# Side-chain substitutions in a nanobody against adenosylmethionine decarboxylase

## The starting design and its pose

The target is adenosylmethionine decarboxylase from Chloroflexota, an enzyme of polyamine synthesis, and the sequence may represent only one domain. The binder is a nanobody, numbered sequentially along its chain. All structures and binding outcomes here are computational predictions, not measurements.

Target sequence: MHLVIDGHDCDTKILQNQKLITTFLEELPNKIGMSKLMSPKVNKYAAKNEEDWGISGFVIIAESHISVHTFPARKYINIDVFSCKNFNVKEIISEVKKYFKLKNVKYWKINRGINTISTNNSNQSLE

Starting nanobody: QVQLQESGGGLVQPGGSLRLSCAASGTSDILDFMGWYRQAPGKERELVASIADNGNAAYAESVEGRFTISRDNVKNTLYLQMNSLKPEDTAMYYCRDISSKSWGQGTQVTVSS

This is the structural model for those sequences.
Amino acid sequence: MHLVIDGHDCDTKILQNQKLITTFLEELPNKIGMSKLMSPKVNKYAAKNEEDWGISGFVIIAESHISVHTFPARKYINIDVFSCKNFNVKEIISEVKKYFKLKNVKYWKINRGINTISTNNSNQSLE
Amino acid sequence: QVQLQESGGGLVQPGGSLRLSCAASGTSDILDFMGWYRQAPGKERELVASIADNGNAAYAESVEGRFTISRDNVKNTLYLQMNSLKPEDTAMYYCRDISSKSWGQGTQVTVSS
């Protein structure tokens, strides 16, 4: 199951908070019943323009990953949750909103894996 | 309140080099994101190079390979090494603390024969 999440109109101080992003990546795996395979890697990145600088981080979980990218100047965050295990989408969205104090969230669920091997151009599930 | 002071500008011939410095004061914290901007007469201010406190840097295409941004987190100082200078690099150069949106006063760089 692959959950992709966009947060808009975010608080720019929260999006620059590297400790918060690190804590999110440390704690979310346990809350969704998954074990980390590593400590999170979180880096600030400079950008070629005034709008695309921010913080990027990820953690690997049991043949899967969670990633975060923030864009403070755009008031924007994206989060990927990919796992071979089932997880509760509503619970993940609730946690993401709580950690980052998000009010404007859009998300998509994408079905991937063995069930798509024989599928040609099947439509993605958007929920 | 962060205060930023640039230095190192001047007149140089094409192909020459300059090193700009920007001293930050008014805080003991390491500044998360800093950058060098420039503004030529009649043009908008543009980002030249940016750097995070971990050393990750980015450059405008027009200066990549010629300019090097660096920082000293102990001295709270930002640098711009400018090599192979061209007349089109002539501008007022500004230091910025991107997180606080603070600007320096600028230092003039003039590349002319």

The nanobody sits against the target's Lys44 to Gly54, a loop and its flanking strands. From CDR1, Asp32 forms a salt bridge with target Lys44, and Phe33 lies against that lysine, Trp53 and Gly54. In CDR2, Asp53 also pairs with the lysine, while Ser50 and Asn54 hydrogen-bond to the target backbone. Framework residues Tyr37 and Leu47 meet the target loop at Glu50 and Asn49, respectively. From CDR3, Ile98 touches target Trp53, and Ser99 hydrogen-bonds to Gln16 on a target helix.

Each round alters the nanobody and is compared with the working design, the best found up to that point.

## Round 1: isoleucine 98 to leucine

Ile98, in CDR3, rests against target Trp53. With leucine in its place, predicted affinity increases, and the substitution is kept. The contact partner is unchanged, so the gain may come from shape: leucine branches farther from the backbone and could fit the flat indole ring better.

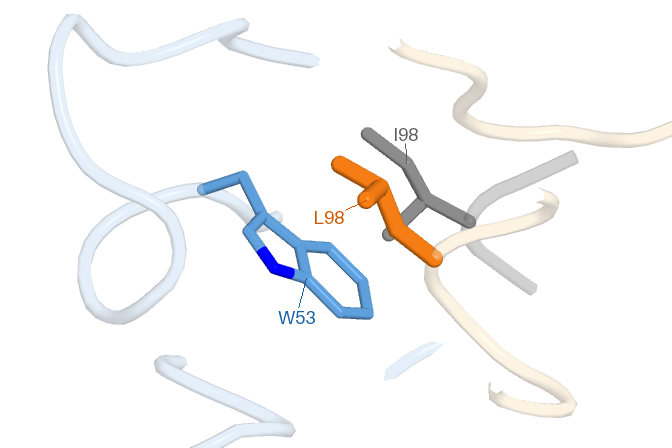
Isoleucine 98 to leucine beside target Trp53, with the old side chain gray, the new one orange and target residues blue. These views use one predicted model apiece and draw its polar contacts as dashes; some don't hold up in repeat predictions, and the text doesn't count them.

## Round 2: aspartate 32 to glutamate

Asp32, in CDR1, pairs with target Lys44. Lengthening it to glutamate leaves predicted binding about the same, and aspartate stays. The salt bridge persists, suggesting that the flexible lysine accommodates either acid.

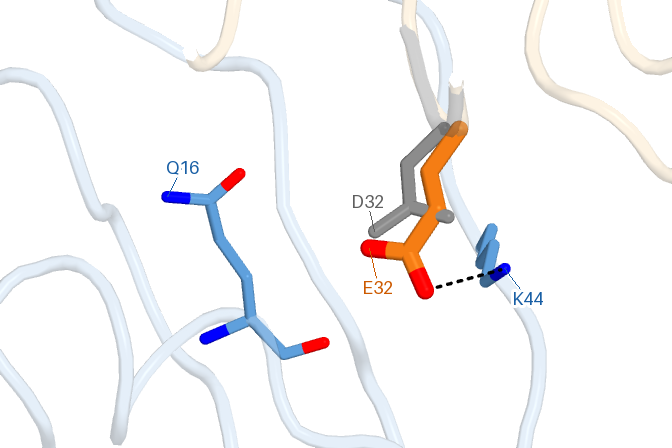
Aspartate 32 to glutamate, with target Gln16 and Lys44.

## Round 3: serine 50 to glutamate

The nanobody's Ser50, in CDR2, hydrogen-bonds to the backbone of target Ala47. Glutamate is predicted to diminish binding and is dropped. It keeps that bond and adds contact with target Ala46, Ala47 and Trp53, but burying a charge among these largely nonpolar residues may cost more than the contact returns.

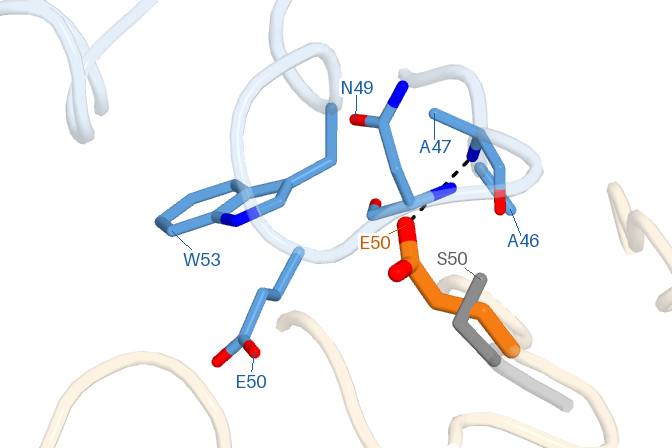
Serine 50 to glutamate, with target Ala46, Ala47, Asn49, Glu50 and Trp53.

## Round 4: phenylalanine 33 to tryptophan

Phe33, in CDR1, contacts target Lys44, Trp53 and Gly54. With tryptophan, the modelled interaction gets stronger, and the substitution joins the working design. The larger ring retains those partners, reaches target Gln16 and Ile55, and hydrogen-bonds to the backbone of Tyr45. Broader coverage and a ring NH donor, which phenylalanine lacks, probably account for the gain.

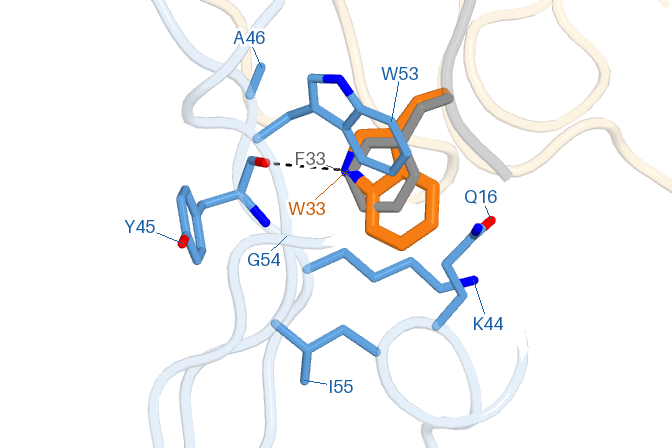
Phenylalanine 33 to tryptophan, with target Gln16, Lys44 to Ala46 and Trp53 to Ile55.

## Round 5: asparagine 56 to glutamine, serine 99 to glycine, lysine 101 to glycine

Asn56, in CDR2, hydrogen-bonds to the backbone of target Ala46. In CDR3, Ser99 now only grazes target Gln16 and Trp53, and Lys101 has no lasting contact. Together the substitutions are predicted to boost binding, and all are carried forward.

Gln56 keeps the hydrogen bond and also lies against target Tyr45 and Ala46. Gly99 bonds to target Gln16 through its own backbone, while Gly101 remains out of contact. Elsewhere, the nanobody's Tyr37 gains contact with target Glu50, and its Ala58 loses target Ala46. A longer amide and a closer CDR3 backbone could both help, but their contributions cannot be separated.

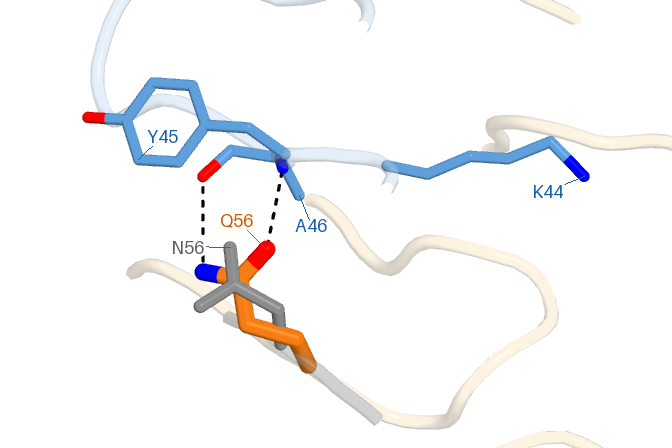
Asparagine 56 to glutamine, with target Lys44, Tyr45 and Ala46.

## Round 6: alanine 52 to leucine, tyrosine 59 to glycine, arginine 96 to asparagine

In CDR2, Ala52 lightly touches target Lys44 and Ala46, and Tyr59 brushes Lys48. Arg96, in CDR3, forms a salt bridge with target Glu50. Predicted affinity decreases sharply, and the set is discarded.

Leu52 presses against target Lys44 to Ala46, while Gly59 and Asn96 make no stable contact. The nanobody's Leu47 and Ser50 gain contact with the target loop, but its Tyr37 and Asn54 lose their hydrogen bonds, and its Asp53 fits less closely against target Lys44. Crowding at 52 and the missing salt bridge are both plausible causes.

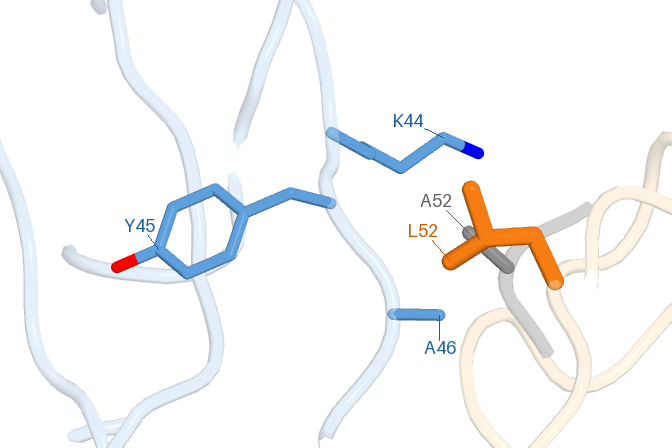
Alanine 52 to leucine, with target Lys44, Tyr45 and Ala46.

## Round 7: arginine 96 to glutamate

Here only Arg96, the salt-bridge partner of target Glu50, changes. Predicted binding is weaker, so arginine stays. Glutamate puts a negative charge beside the target's own, and the nanobody's Tyr37 loses its hydrogen bond to Glu50. Repulsion in place of attraction is the likely reason.

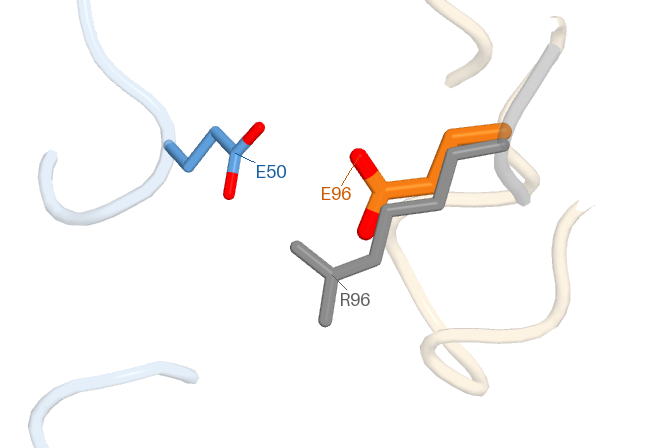
Arginine 96 to glutamate, with target Glu50.

## Round 8: tyrosine 59 to glutamine

Tyr59 makes only glancing contact with target Lys48. Glutamine leaves predicted affinity essentially unchanged and is not adopted. Its contact is equally faint, so the aromatic ring seems to add little.

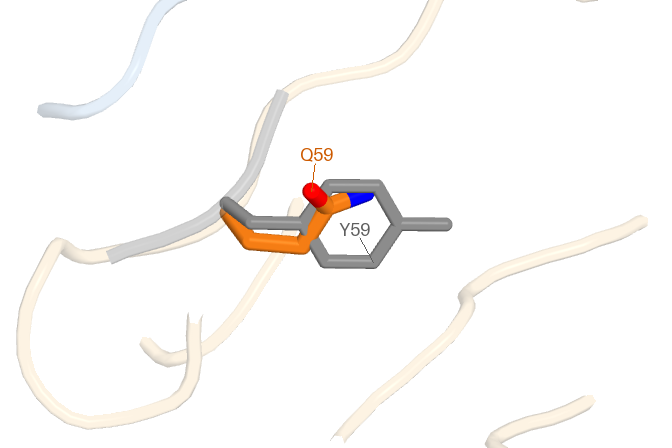
Tyrosine 59 to glutamine, with no target residue near enough to draw.

## Round 9: tyrosine 59 to leucine

The same tyrosine, at the fringe of target Lys48, becomes leucine. The modelled interaction holds steady, and tyrosine is retained. Leucine also just skims the lysine, and a new salt bridge from the nanobody's Glu64 to that residue brings no evident benefit. Position 59 appears tolerant of polar and nonpolar side chains alike.

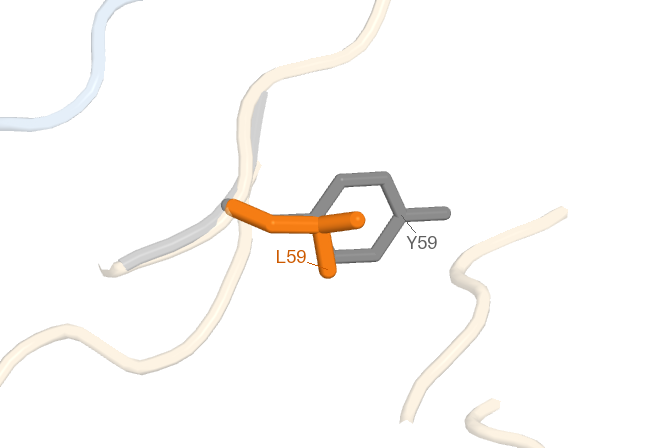
Tyrosine 59 to leucine, with no target residue within drawing range.

## Round 10: glycine 99 to histidine

Gly99 hydrogen-bonds to target Gln16 through its backbone. Histidine is expected to hurt binding considerably and is rejected. It both touches and hydrogen-bonds to Gln16, so the contacts do not explain the loss. Its bulk may disturb a CDR3 conformation available to smaller residues.

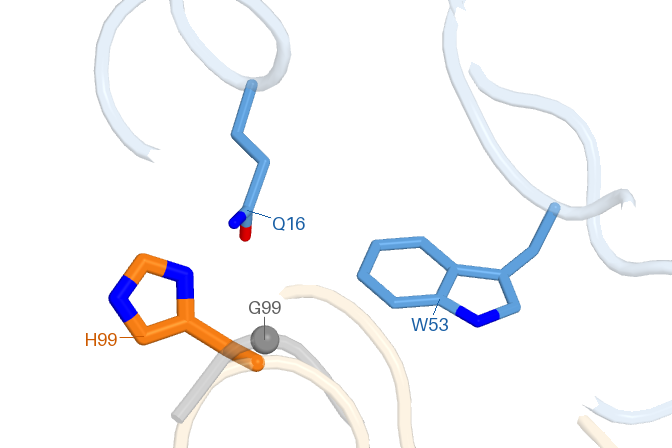
Glycine 99 to histidine, with target Gln16 and Trp53.

## Round 11: alanine 52 to tyrosine

Ala52 sits just within reach of target Lys44 and Ala46. With tyrosine, predicted binding is much weaker, and alanine stays. The variant cannot be placed reliably on the target. A large ring probably lacks room here, which would also fit the leucine-containing variant of round 6.

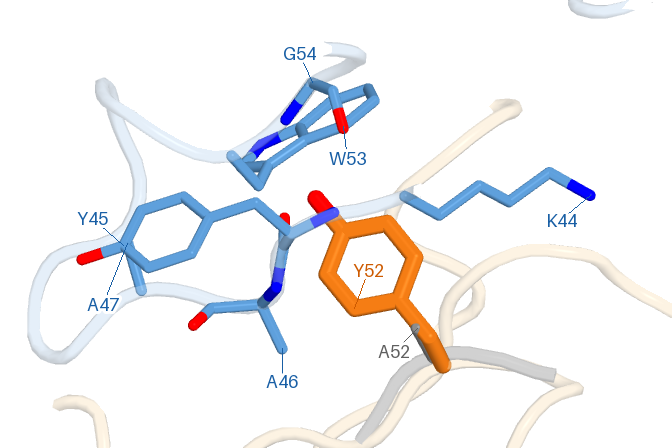
Alanine 52 to tyrosine, laid onto the earlier design's pose, with target Lys44 to Ala47, Trp53 and Gly54.

## Round 12: isoleucine 51 to leucine, tyrosine 59 to arginine, arginine 96 to valine

In CDR2, Ile51 and Tyr59 graze target Ala46 and Lys48, respectively, while Arg96 pairs with target Glu50. The modelled interaction gets far weaker, and none of the substitutions is kept. No dependable pose emerges. Valine cannot form the salt bridge, and Arg59 might repel the target lysine, but neither effect is isolated.

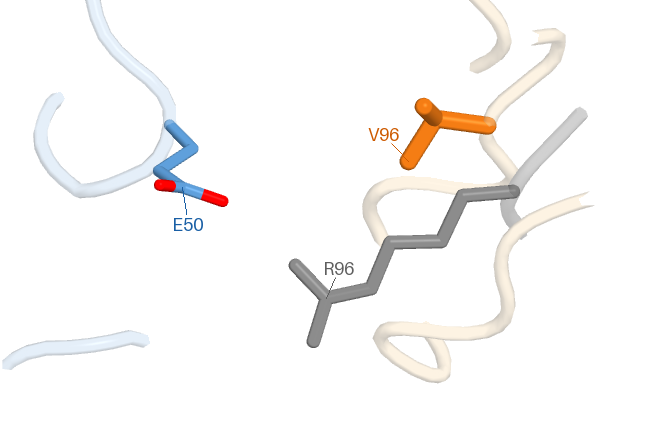
Arginine 96 to valine, with target Glu50.

## Round 13: aspartate 32 to glutamate, isoleucine 51 to leucine, arginine 96 to asparagine

Asp32 and Arg96 form salt bridges with target Lys44 and Glu50, and Ile51 has marginal contact with target Ala46. The combination is predicted to diminish binding greatly and is set aside.

Glu32 and Leu51 preserve their predecessors' contacts, but Asn96 loses Glu50, as does the hydrogen bond from the nanobody's Tyr37. Contact with the target loop also shifts from the nanobody's Ala58 toward its Leu47 and Ser50. The lost charge pair is a likely contributor, although Leu51 could alter the shape of CDR2.

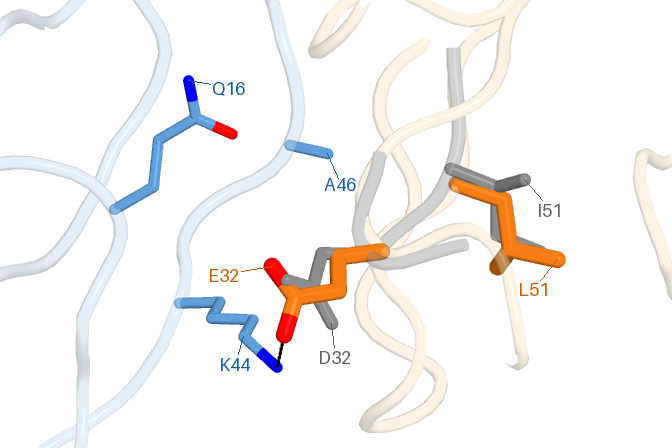
Aspartate 32 to glutamate and isoleucine 51 to leucine, with target Gln16, Lys44 and Ala46.

## Round 14: aspartate 53 to proline, leucine 98 to aspartate, glycine 99 to phenylalanine

The nanobody's Asp53 pairs with target Lys44, its Leu98 lies against target Trp53, and its Gly99 bonds to target Gln16. Predicted affinity decreases steeply, leaving the working design as it was. The pose is too uncertain to interpret. Removing a salt bridge, charging a hydrophobic contact and adding bulk at 99 could each contribute.

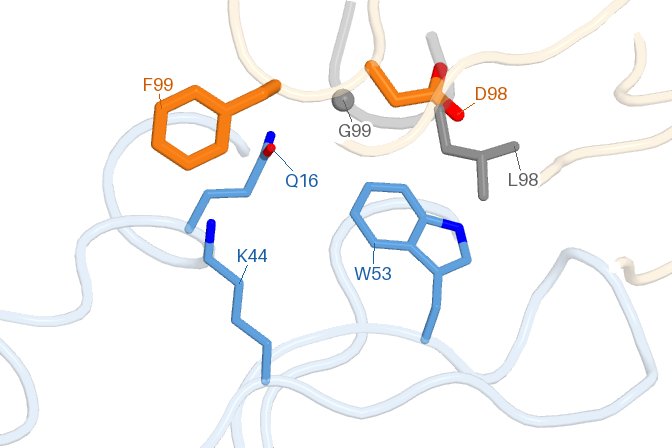
Glycine 99 to phenylalanine and leucine 98 to aspartate, with target Gln16, Lys44 and Trp53.

## Round 15: tryptophan 33 to phenylalanine, alanine 58 to glycine, leucine 98 to phenylalanine

Trp33 spans target Gln16 and both strands, Ala58 in CDR2 meets target Ala47 and Lys48, and Leu98 touches target Trp53. These changes are expected to hurt binding badly and are not retained. Without a trustworthy pose, one can only suggest that they spoil the nonpolar fit, shrinking side chains at 33 and 58 while enlarging the one at 98.

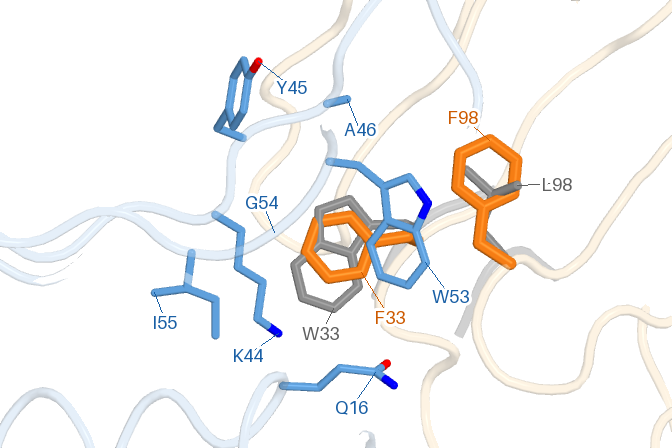
Tryptophan 33 to phenylalanine and leucine 98 to phenylalanine, with target Gln16, Lys44 to Ala46 and Trp53 to Ile55.

## Round 16: tryptophan 33 to phenylalanine

Trp33, with its broad footprint and bond to the target's Tyr45 backbone, now reverts alone. Predicted binding is weaker, and tryptophan stays. Phenylalanine touches target Lys44, Tyr45, Trp53 and Gly54 but loses Gln16, Ile55 and the hydrogen bond, mirroring round 4. The decline is smaller than in round 15, implying an added cost there from position 58, 98 or both.

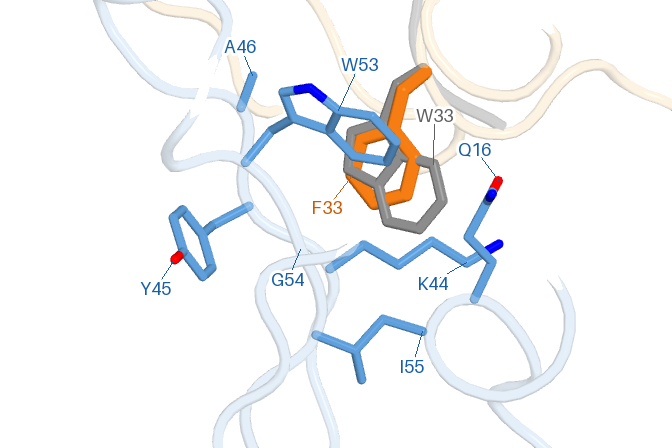
Tryptophan 33 to phenylalanine, with target Gln16, Lys44 to Ala46 and Trp53 to Ile55.

## Round 17: aspartate 32 to glutamate

Asp32 still lies against target Lys44 in a salt bridge when this substitution recurs. Predicted affinity is again about level, and aspartate remains. Glutamate keeps the same interactions, making it an unlikely cause of the loss in round 13.

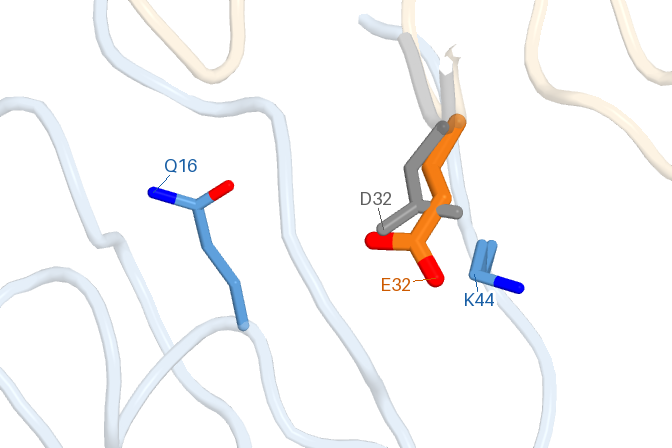
Aspartate 32 to glutamate, beside target Gln16 and Lys44.

## Round 18: leucine 98 to proline

Leu98 supplies CDR3's nonpolar contact with target Trp53. With proline, the modelled interaction gets weaker, so leucine is kept. Proline still touches the indole, and the nanobody's Leu47 gains target Lys48, but its Tyr37 no longer hydrogen-bonds to target Glu50. The short, rigid ring may cover the tryptophan less well or reshape CDR3.

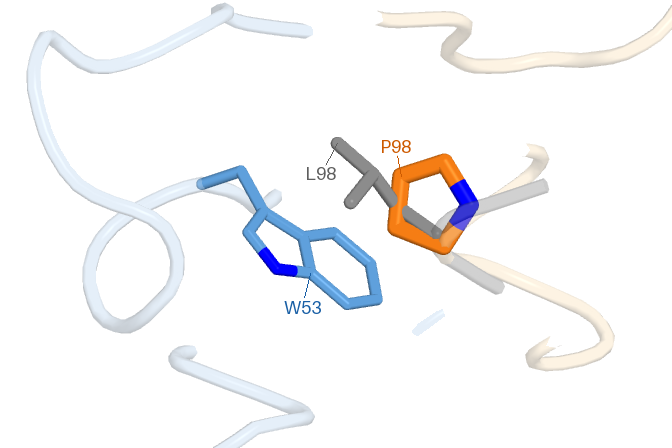
Leucine 98 to proline, with target Trp53.

## Round 19: glutamine 56 to valine

Gln56 lies along target Tyr45 and Ala46 and hydrogen-bonds to the latter's backbone. Valine is predicted to diminish binding severely and is rejected. It only skims target Lys44 to Ala46, and although the nanobody's Ala58 regains target Ala46, its Tyr37 loses the bond to Glu50. Valine probably fails because it lacks the amide shared by asparagine and glutamine.

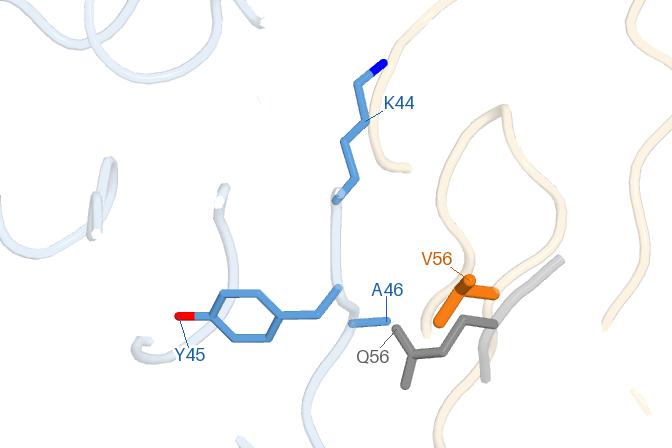
Glutamine 56 to valine, with target Lys44, Tyr45 and Ala46.

## The final design

The best design overall is the one from round 5, carrying Trp33, Gln56, Leu98, Gly99 and Gly101. Its predicted binding is much stronger than that of the starting nanobody, and its interface is modelled with confidence.

Final nanobody: QVQLQESGGGLVQPGGSLRLSCAASGTSDILDWMGWYRQAPGKERELVASIADNGQAAYAESVEGRFTISRDNVKNTLYLQMNSLKPEDTAMYYCRDLGSGSWGQGTQVTVSS

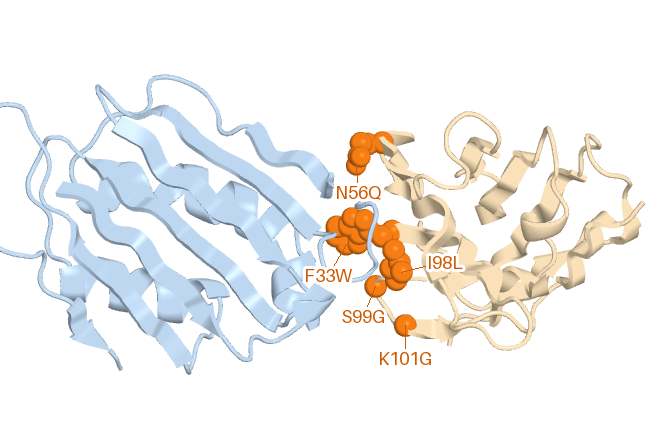
The final complex, with the target pale blue, the nanobody pale orange and side chains that differ from the start as orange spheres.

## What this target wants from a binder

The predictions favor nonpolar coverage around target Trp53, with tryptophan at nanobody position 33 and leucine at 98. They also favor complementary charges: Arg96, supported by Tyr37, facing target Glu50, and acids at nanobody positions 32 and 53 facing target Lys44. Either acid serves at 32, while 53 was never varied alone.

The target backbone from Lys44 to Ala47 offers hydrogen bonds, met by the nanobody's Trp33, Ser50, Asn54 and Gln56, and an amide at 56 appears especially valuable. Small residues suit nanobody positions 52 and 99, whereas 59 is permissive.

The predictions disfavor bulk at 52 or 99, glutamate at 50 or 96, proline at 98 and valine at 56. Added contact does not by itself improve predicted binding, which seems to depend on each side chain suiting the space and polarity it meets.